Engineer: The target is an EF-Tu-like domain-containing protein, named for the translation elongation factor: MYSIIYNAINEVKDAMEGMLAPTVQEVVVANAEVRIVFNITKVGTIAGCMVTDGSFTRRTRVRVVRDGIVVHTGEIQDLKRFKDDVSEVRQGYECGISIKNFNELQEGDNIEGFEEKEIKRTL

The starting design is a 90-residue minibinder: MSPDERRLRAAIEDLVRAGVEAALSGEVDEEEMRASVRVARAAGVPPELEGVLQATAGMIVELYPDDTVDEVVEKFADTVEGSVRRRARR

Structure prediction before any mutation:
Amino acid sequence: MYSIIYNAINEVKDAMEGMLAPTVQEVVVANAEVRIVFNITKVGTIAGCMVTDGSFTRRTRVRVVRDGIVVHTGEIQDLKRFKDDVSEVRQGYECGISIKNFNELQEGDNIEGFEEKEIKRTL
Amino acid sequence: MSPDERRLRAAIEDLVRAGVEAALSGEVDEEEMRASVRVARAAGVPPELEGVLQATAGMIVELYPDDTVDEVVEKFADTVEGSVRRRARR
Repeated sequence: MYSIIYNAINEVKDAMEGMLAPTVQEVVVANAEVRIVFNITKVGTIAGCMVTDGSFTRRTRVRVVRDGIVVHTGEIQDLKRFKDDVSEVRQGYECGISIKNFNELQEGDNIEGFEEKEIKRTL
Repeated sequence: MSPDERRLRAAIEDLVRAGVEAALSGEVDEEEMRASVRVARAAGVPPELEGVLQATAGMIVELYPDDTVDEVVEKFADTVEGSVRRRARR
């Protein structure tokens, strides 16, 4: 009787904690303005960009924002300055960006870099 | 083509060529690039395009492996001239 009640209390607590999904917050870490777009037959779209805030890496997840609306969320395909694949492009630097499986970038788009941070919630 | 349009096109081609040559050689000739930027500004290229054109040239060159430098410059310059004209209409 006593051990059964104790187990039931623990099982309810464990169930309640499992129902608390981790809070995932998206943190904007970079912005880039698309200043020119090259559409290349059979290859796709390359954007000439200026990083206006923060910094980008090839692993930075991105949103394409047009007229205040997110038109695509995805991943960087290539990030280069001149001929070089670069590890990071900071605010104030120009770069070439292409986005995996998205070939509809337009001049004036904003490429917003973000990270997802998990914030643990407990009872 | 008007004399102003010819000057604009030539300036765009020079700016793009500087970027393409830097991408192919792996070295940036900063004096040549600054000179091409000065000419481009005088011809009406918006300052906001200058650095991005040079910075993206390496990606563009890799995508036209069968083209000569002159052919790459021409295709690149066609796109840039279109952008300049669109921006001028604002």

Where do they meet?

Analyst: Mainly where binder helices 3 and 4 lie across the target's strands. There the target offers hydrophobic I36, F38, I40 and I46 and charged R35 and K80, with F82, K83 and E107 in adjoining loops. Every structure and outcome here is a computational estimate, not a measurement. Each variant is built on and compared with the best design so far, the incumbent.

Engineer: What does A55→I + S83→M do?

Analyst: It is predicted to be harmful. On helix 3, isoleucine keeps the backbone hydrogen bond to target F82 and also reaches R81 and C95. On helix 4, methionine gives up serine's hydrogen bond to target E107. Either crowding or that lost bond could be responsible.

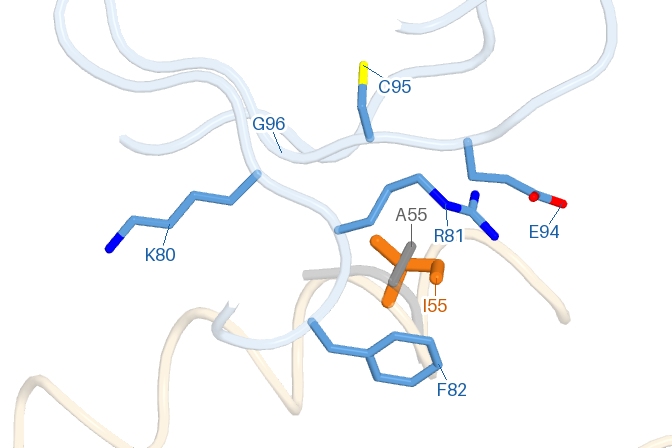
A55→I beside target K80, R81, F82 and E94, with the old side chain gray, the new one orange and target residues blue. Only one of the repeated predictions is pictured each time, with dashes for its possible hydrogen bonds; the discussion ignores those that don't recur across predictions.

Engineer: And A88→R?

Analyst: The prediction is harmless, and the start remains the incumbent. Neither side chain at this helix 4 position has a lasting contact with the target.

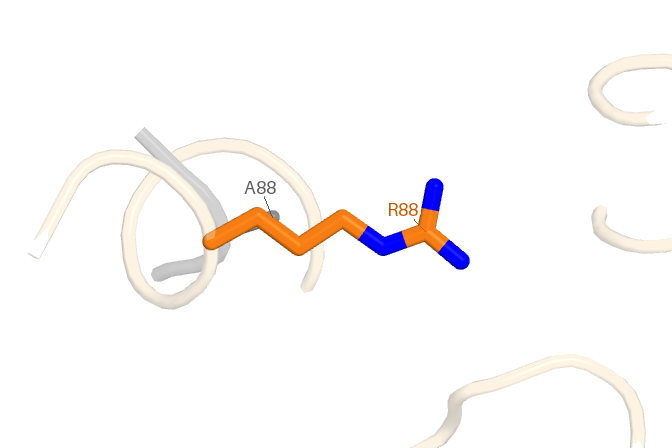
A88→R, with no target residue near enough to draw.

Engineer: What about T56→H + V80→W?

Analyst: That pair is predicted to be very harmful. Binder T56 skims the strands around target G48 and G96, while binder V80 rests on target I36. Bulky rings may not fit there, but the variant cannot be placed reliably, so its contacts are unknown.

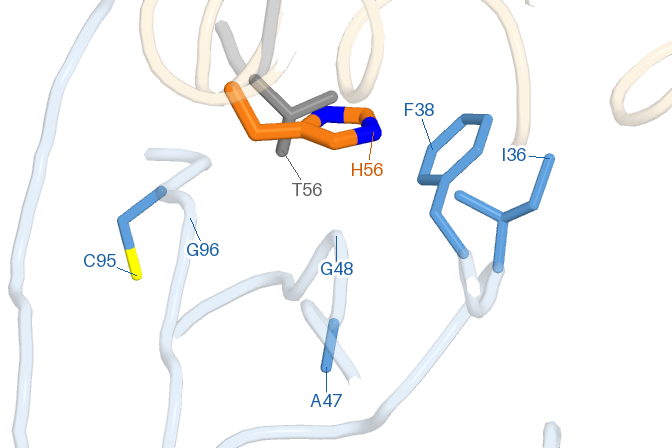
T56→H near target F38, G48 and G96.

Engineer: How does E48→H + M59→S fare?

Analyst: It is predicted to be harmful. Histidine preserves the contacts with target R35. Binder M59 spans target I46, D78, K80 and G96, of which serine retains only K80. Lost packing is the likelier cause, despite a new backbone bond to target F82, though neither edit is isolated.

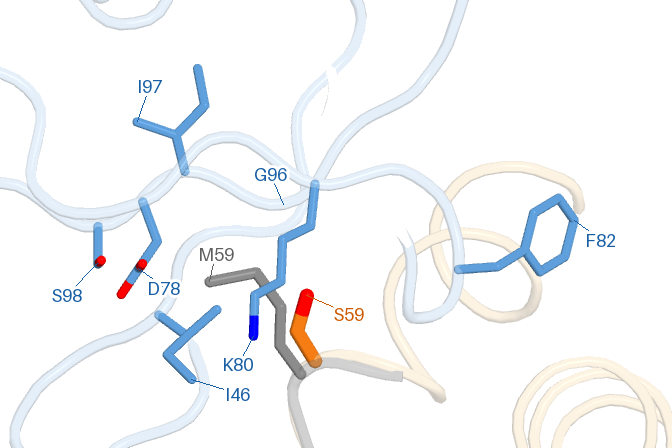
M59→S near target I46, D78, K80 and G96.

Engineer: E62→Y + S83→T?

Analyst: Also harmful, by prediction. Threonine maintains the contacts with target I36 and E107, but neutral tyrosine cannot replace the salt bridge from binder E62 to target K80. That loss is a plausible but unproven cause.

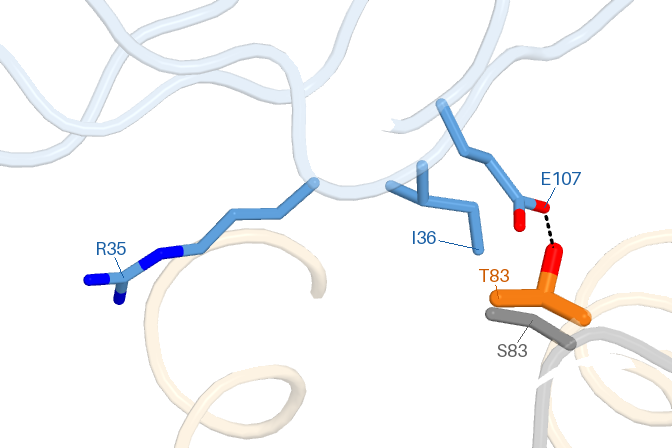
S83→T beside target R35, I36 and E107.

Engineer: What happens with A57→S?

Analyst: It is predicted to be helpful and enters the incumbent. This helix 3 serine only grazes target F82, but binder V52 now meets target I36, and binder T56 settles against target F38. The benefit may come from a subtle reseating of the helix.

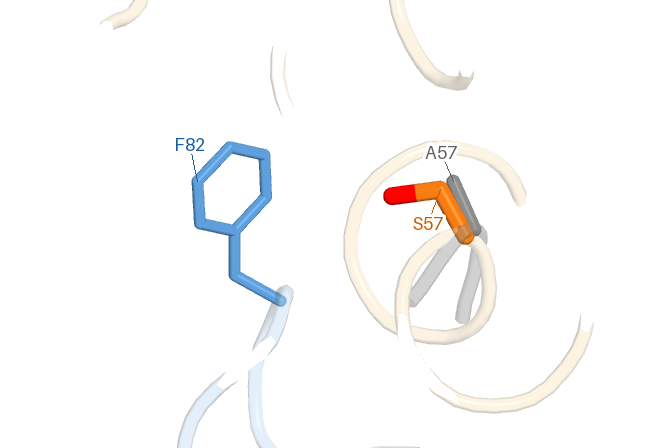
A57→S near target F82.

Engineer: And A55→Y?

Analyst: The edit is predicted to be harmful. Tyrosine reaches target R81 but leaves C95, and binder V52 and T56 lose their new contacts. The ring may prop the helix away from the strands.

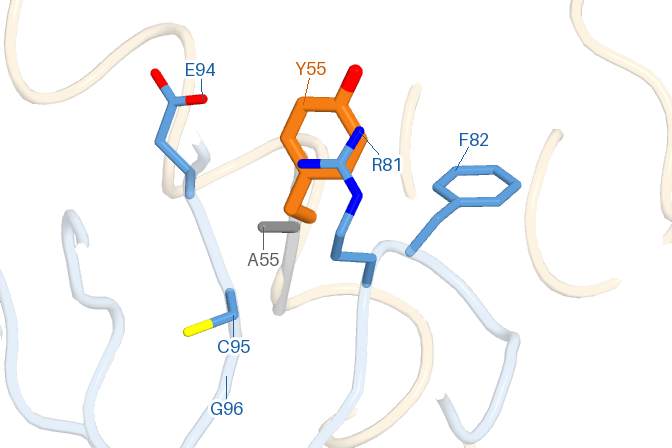
A55→Y beside target R81, F82, E94 and C95.

Engineer: What of L63→F?

Analyst: It is predicted to be harmless, and is not kept. At the end of helix 3, both side chains cover target I40, V43 and I46, so the added bulk finds no new partner.

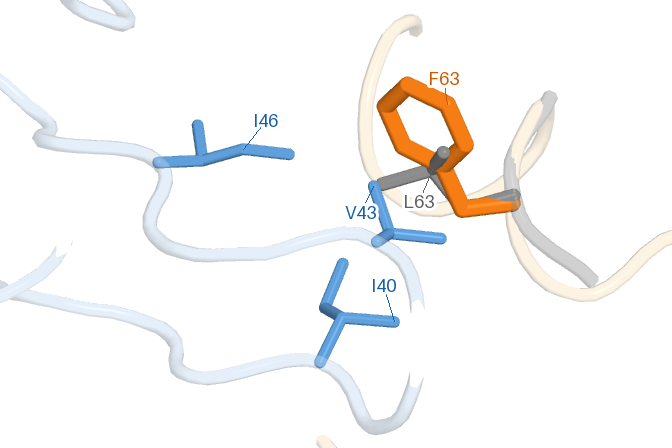
L63→F beside target I40, V43 and I46.

Engineer: How about Q54→F?

Analyst: This one is predicted to be helpful and is carried forward. Glutamine on helix 3 hardly reaches target F82, whereas phenylalanine lies against it, plausibly a favorable pairing of aromatic rings. Binder A23 also gains packing and a backbone hydrogen bond with target K83.

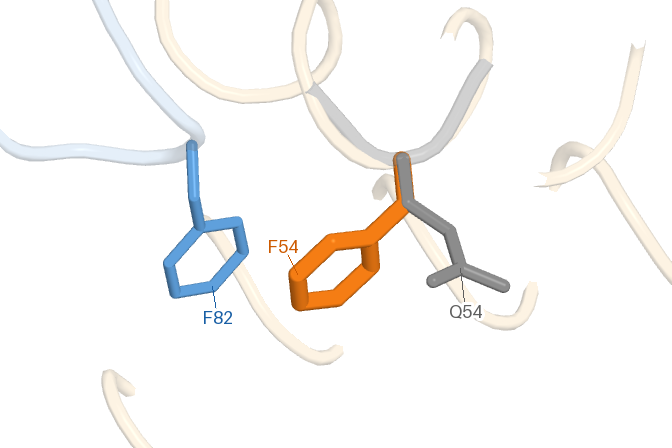
Q54→F beside target F82.

Engineer: M59→L?

Analyst: It is predicted to be harmful. Leucine keeps most of methionine's partners but loses target L79, while binder A23 and T56 lose packing against target K83 and F38. A branched chain may fit less easily than flexible methionine.

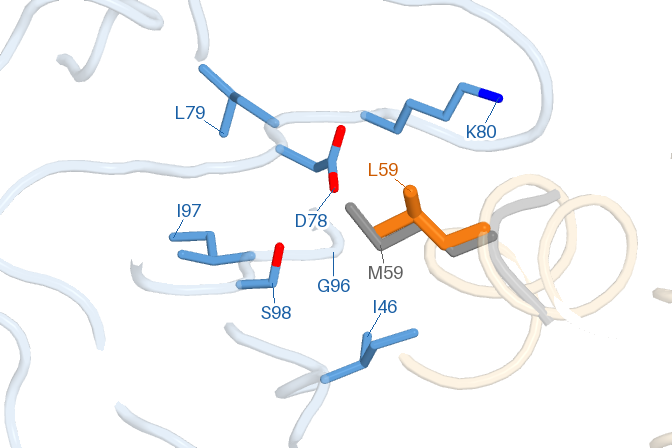
M59→L near target I46, D78, L79 and K80.

Engineer: What does A55→S give?

Analyst: A variant predicted to be harmful. Serine has the same contacts with target F82, E94 and C95, so they do not explain it. Burying a hydroxyl may be costly.

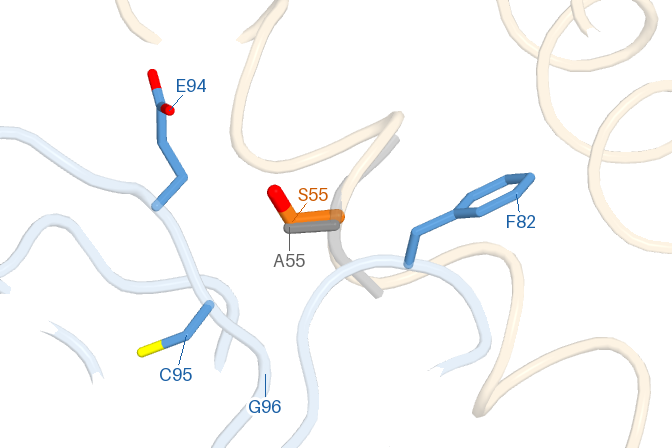
A55→S beside target F82, E94 and C95.

Engineer: And L24→D?

Analyst: The predicted effect is harmless, leaving the incumbent unchanged. Either residue on helix 1 merely brushes target K83, and aspartate forms no salt bridge.

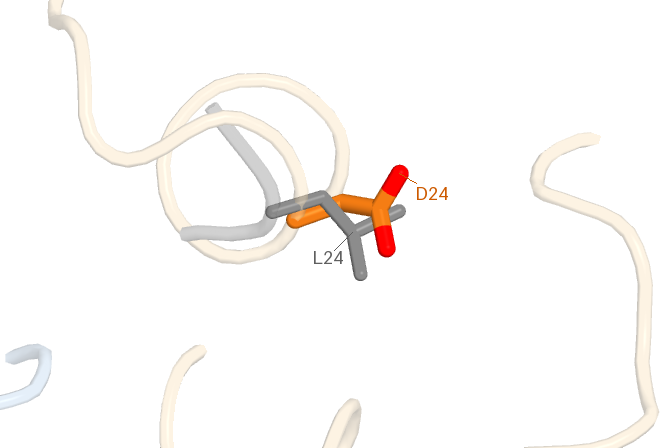
L24→D, with no target residue close enough to show.

Engineer: What about T56→N?

Analyst: It is predicted to be harmful. Asparagine stays against target F38 and adds a hydrogen bond to the target C95 backbone, but binder A23, F54 and A55 all lose packing. Accommodating the longer side chain may disturb the surrounding fit.

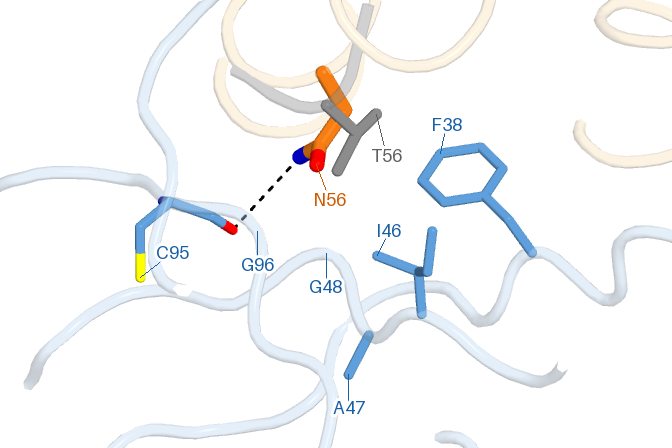
T56→N near target F38, G48, C95 and G96.

Engineer: And T56→H + Y64→A?

Analyst: Together they are predicted to be very harmful. Histidine extends beyond target F38 to G48 and G96, while binder A23, V52 and A55 lose packing. In the loop after helix 3, alanine drops tyrosine's contact with target I40. Both variants containing H56 fare very poorly, which suggests crowding, but neither isolates it.

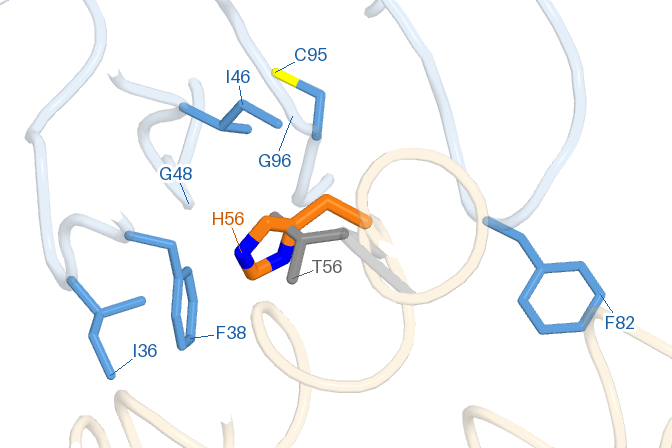
T56→H amid target F38, I46, G48 and G96.

Engineer: How does G19→Q + M59→R compare?

Analyst: It is predicted to be harmless, and is not adopted. Glutamine on helix 1 makes no persistent contact. Arginine retains target I46 and K80 and forms a salt bridge with D78, perhaps offsetting lost packing against target L79 and G96.

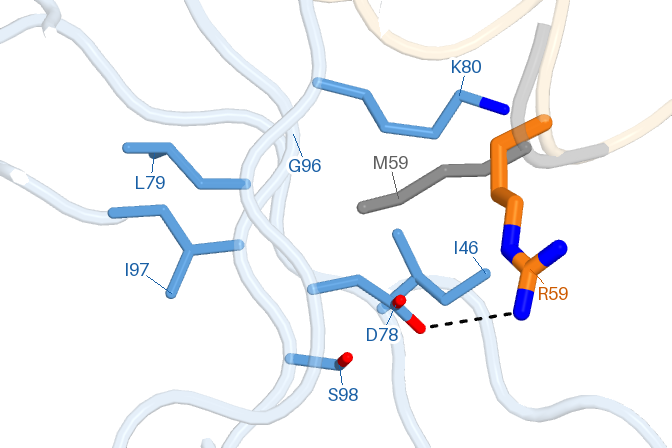
M59→R near target I46, D78 and K80.

Engineer: What happens with L63→A?

Analyst: It is predicted to be helpful and joins the incumbent. Alanine still touches target I40 and V43 but leaves I46, and some packing elsewhere disappears too. The contacts do not account for the gain.

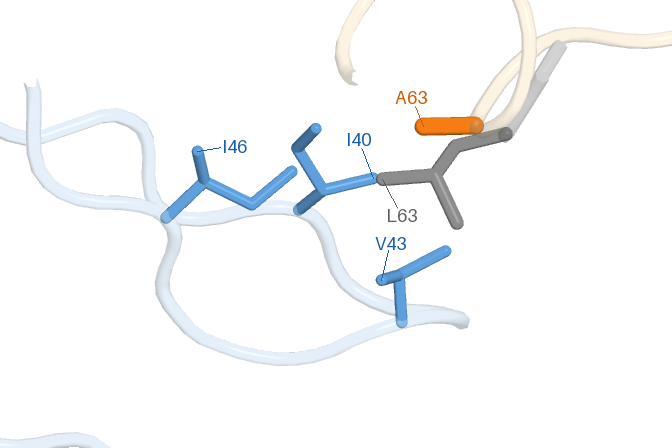
L63→A beside target I40, V43 and I46.

Engineer: A23→L?

Analyst: Harmless is the prediction, so alanine stays. Leucine extends this helix 1 contact from target F82 to K83, with no evident benefit.

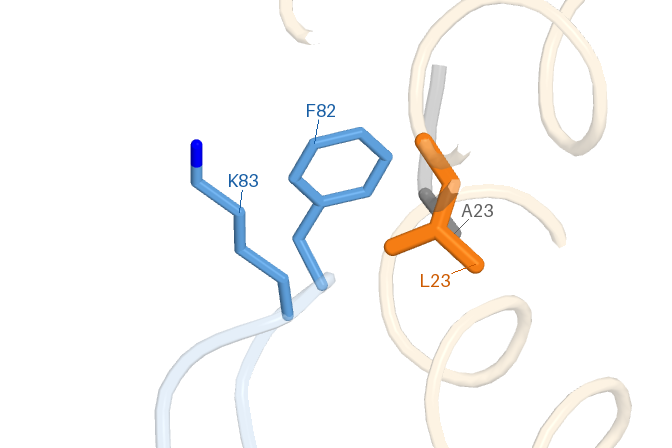
A23→L beside target F82 and K83.

Engineer: And D14→R + G19→M?

Analyst: These helix 1 edits are predicted to be helpful together, and both are kept. Position 14 has no stable target contact before or after, and position 19 remains at the fringe of target F82. Some packing on target R35 and I36 is even lost. The contacts leave the gain unexplained, and neither edit can be credited alone.

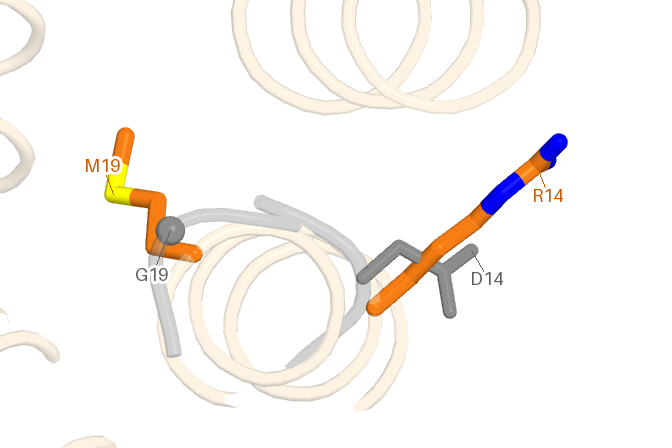
D14→R + G19→M, with no target residue within drawing range.

Engineer: Which design ranks highest overall?

Analyst: The one carrying D14→R + G19→M + Q54→F + A57→S + L63→A. It is predicted to be far better than the start, with a confidently modelled interface: MSPDERRLRAAIERLVRAMVEAALSGEVDEEEMRASVRVARAAGVPPELEGVLFATSGMIVEAYPDDTVDEVVEKFADTVEGSVRRRARR

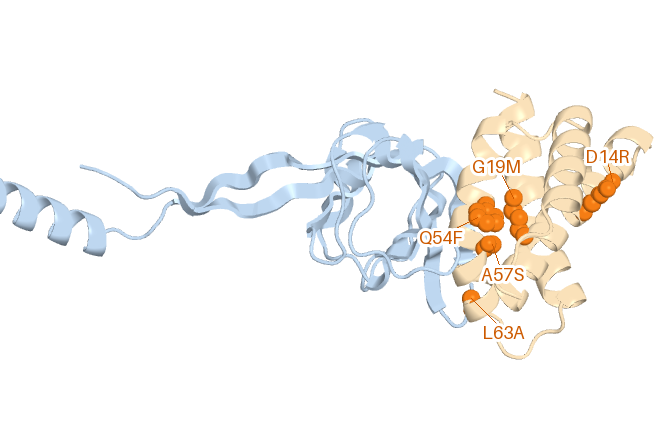
The final complex, with the target pale blue, the binder pale orange and side chains that differ from the start as orange spheres.

Engineer: So what does this target want from a binder?

Analyst: The predictions favor a closely seated helix 3 with a largely hydrophobic face. Binder V52 lies over target G48 and C49, while binder L53, I60, Y64, F76 and T79 cover target I36, F38 and I40. Near target F82, they favor an aromatic ring at binder position 54, serine at 57 and alanine at 55, whose backbone bonds to that loop. Binder position 59 appears to suit a long, flexible chain such as methionine or perhaps arginine, while alanine outranks larger residues at 63.

Around that core, the favored design pairs binder E62 with target K80, and binder S83, R86, R87 and R90 with target E107. The predictions argue against bulk or a hydroxyl at binder position 55, enlarging T56, and short or branched chains at 59. Less certainly, they also discourage giving up the salt bridge at 62.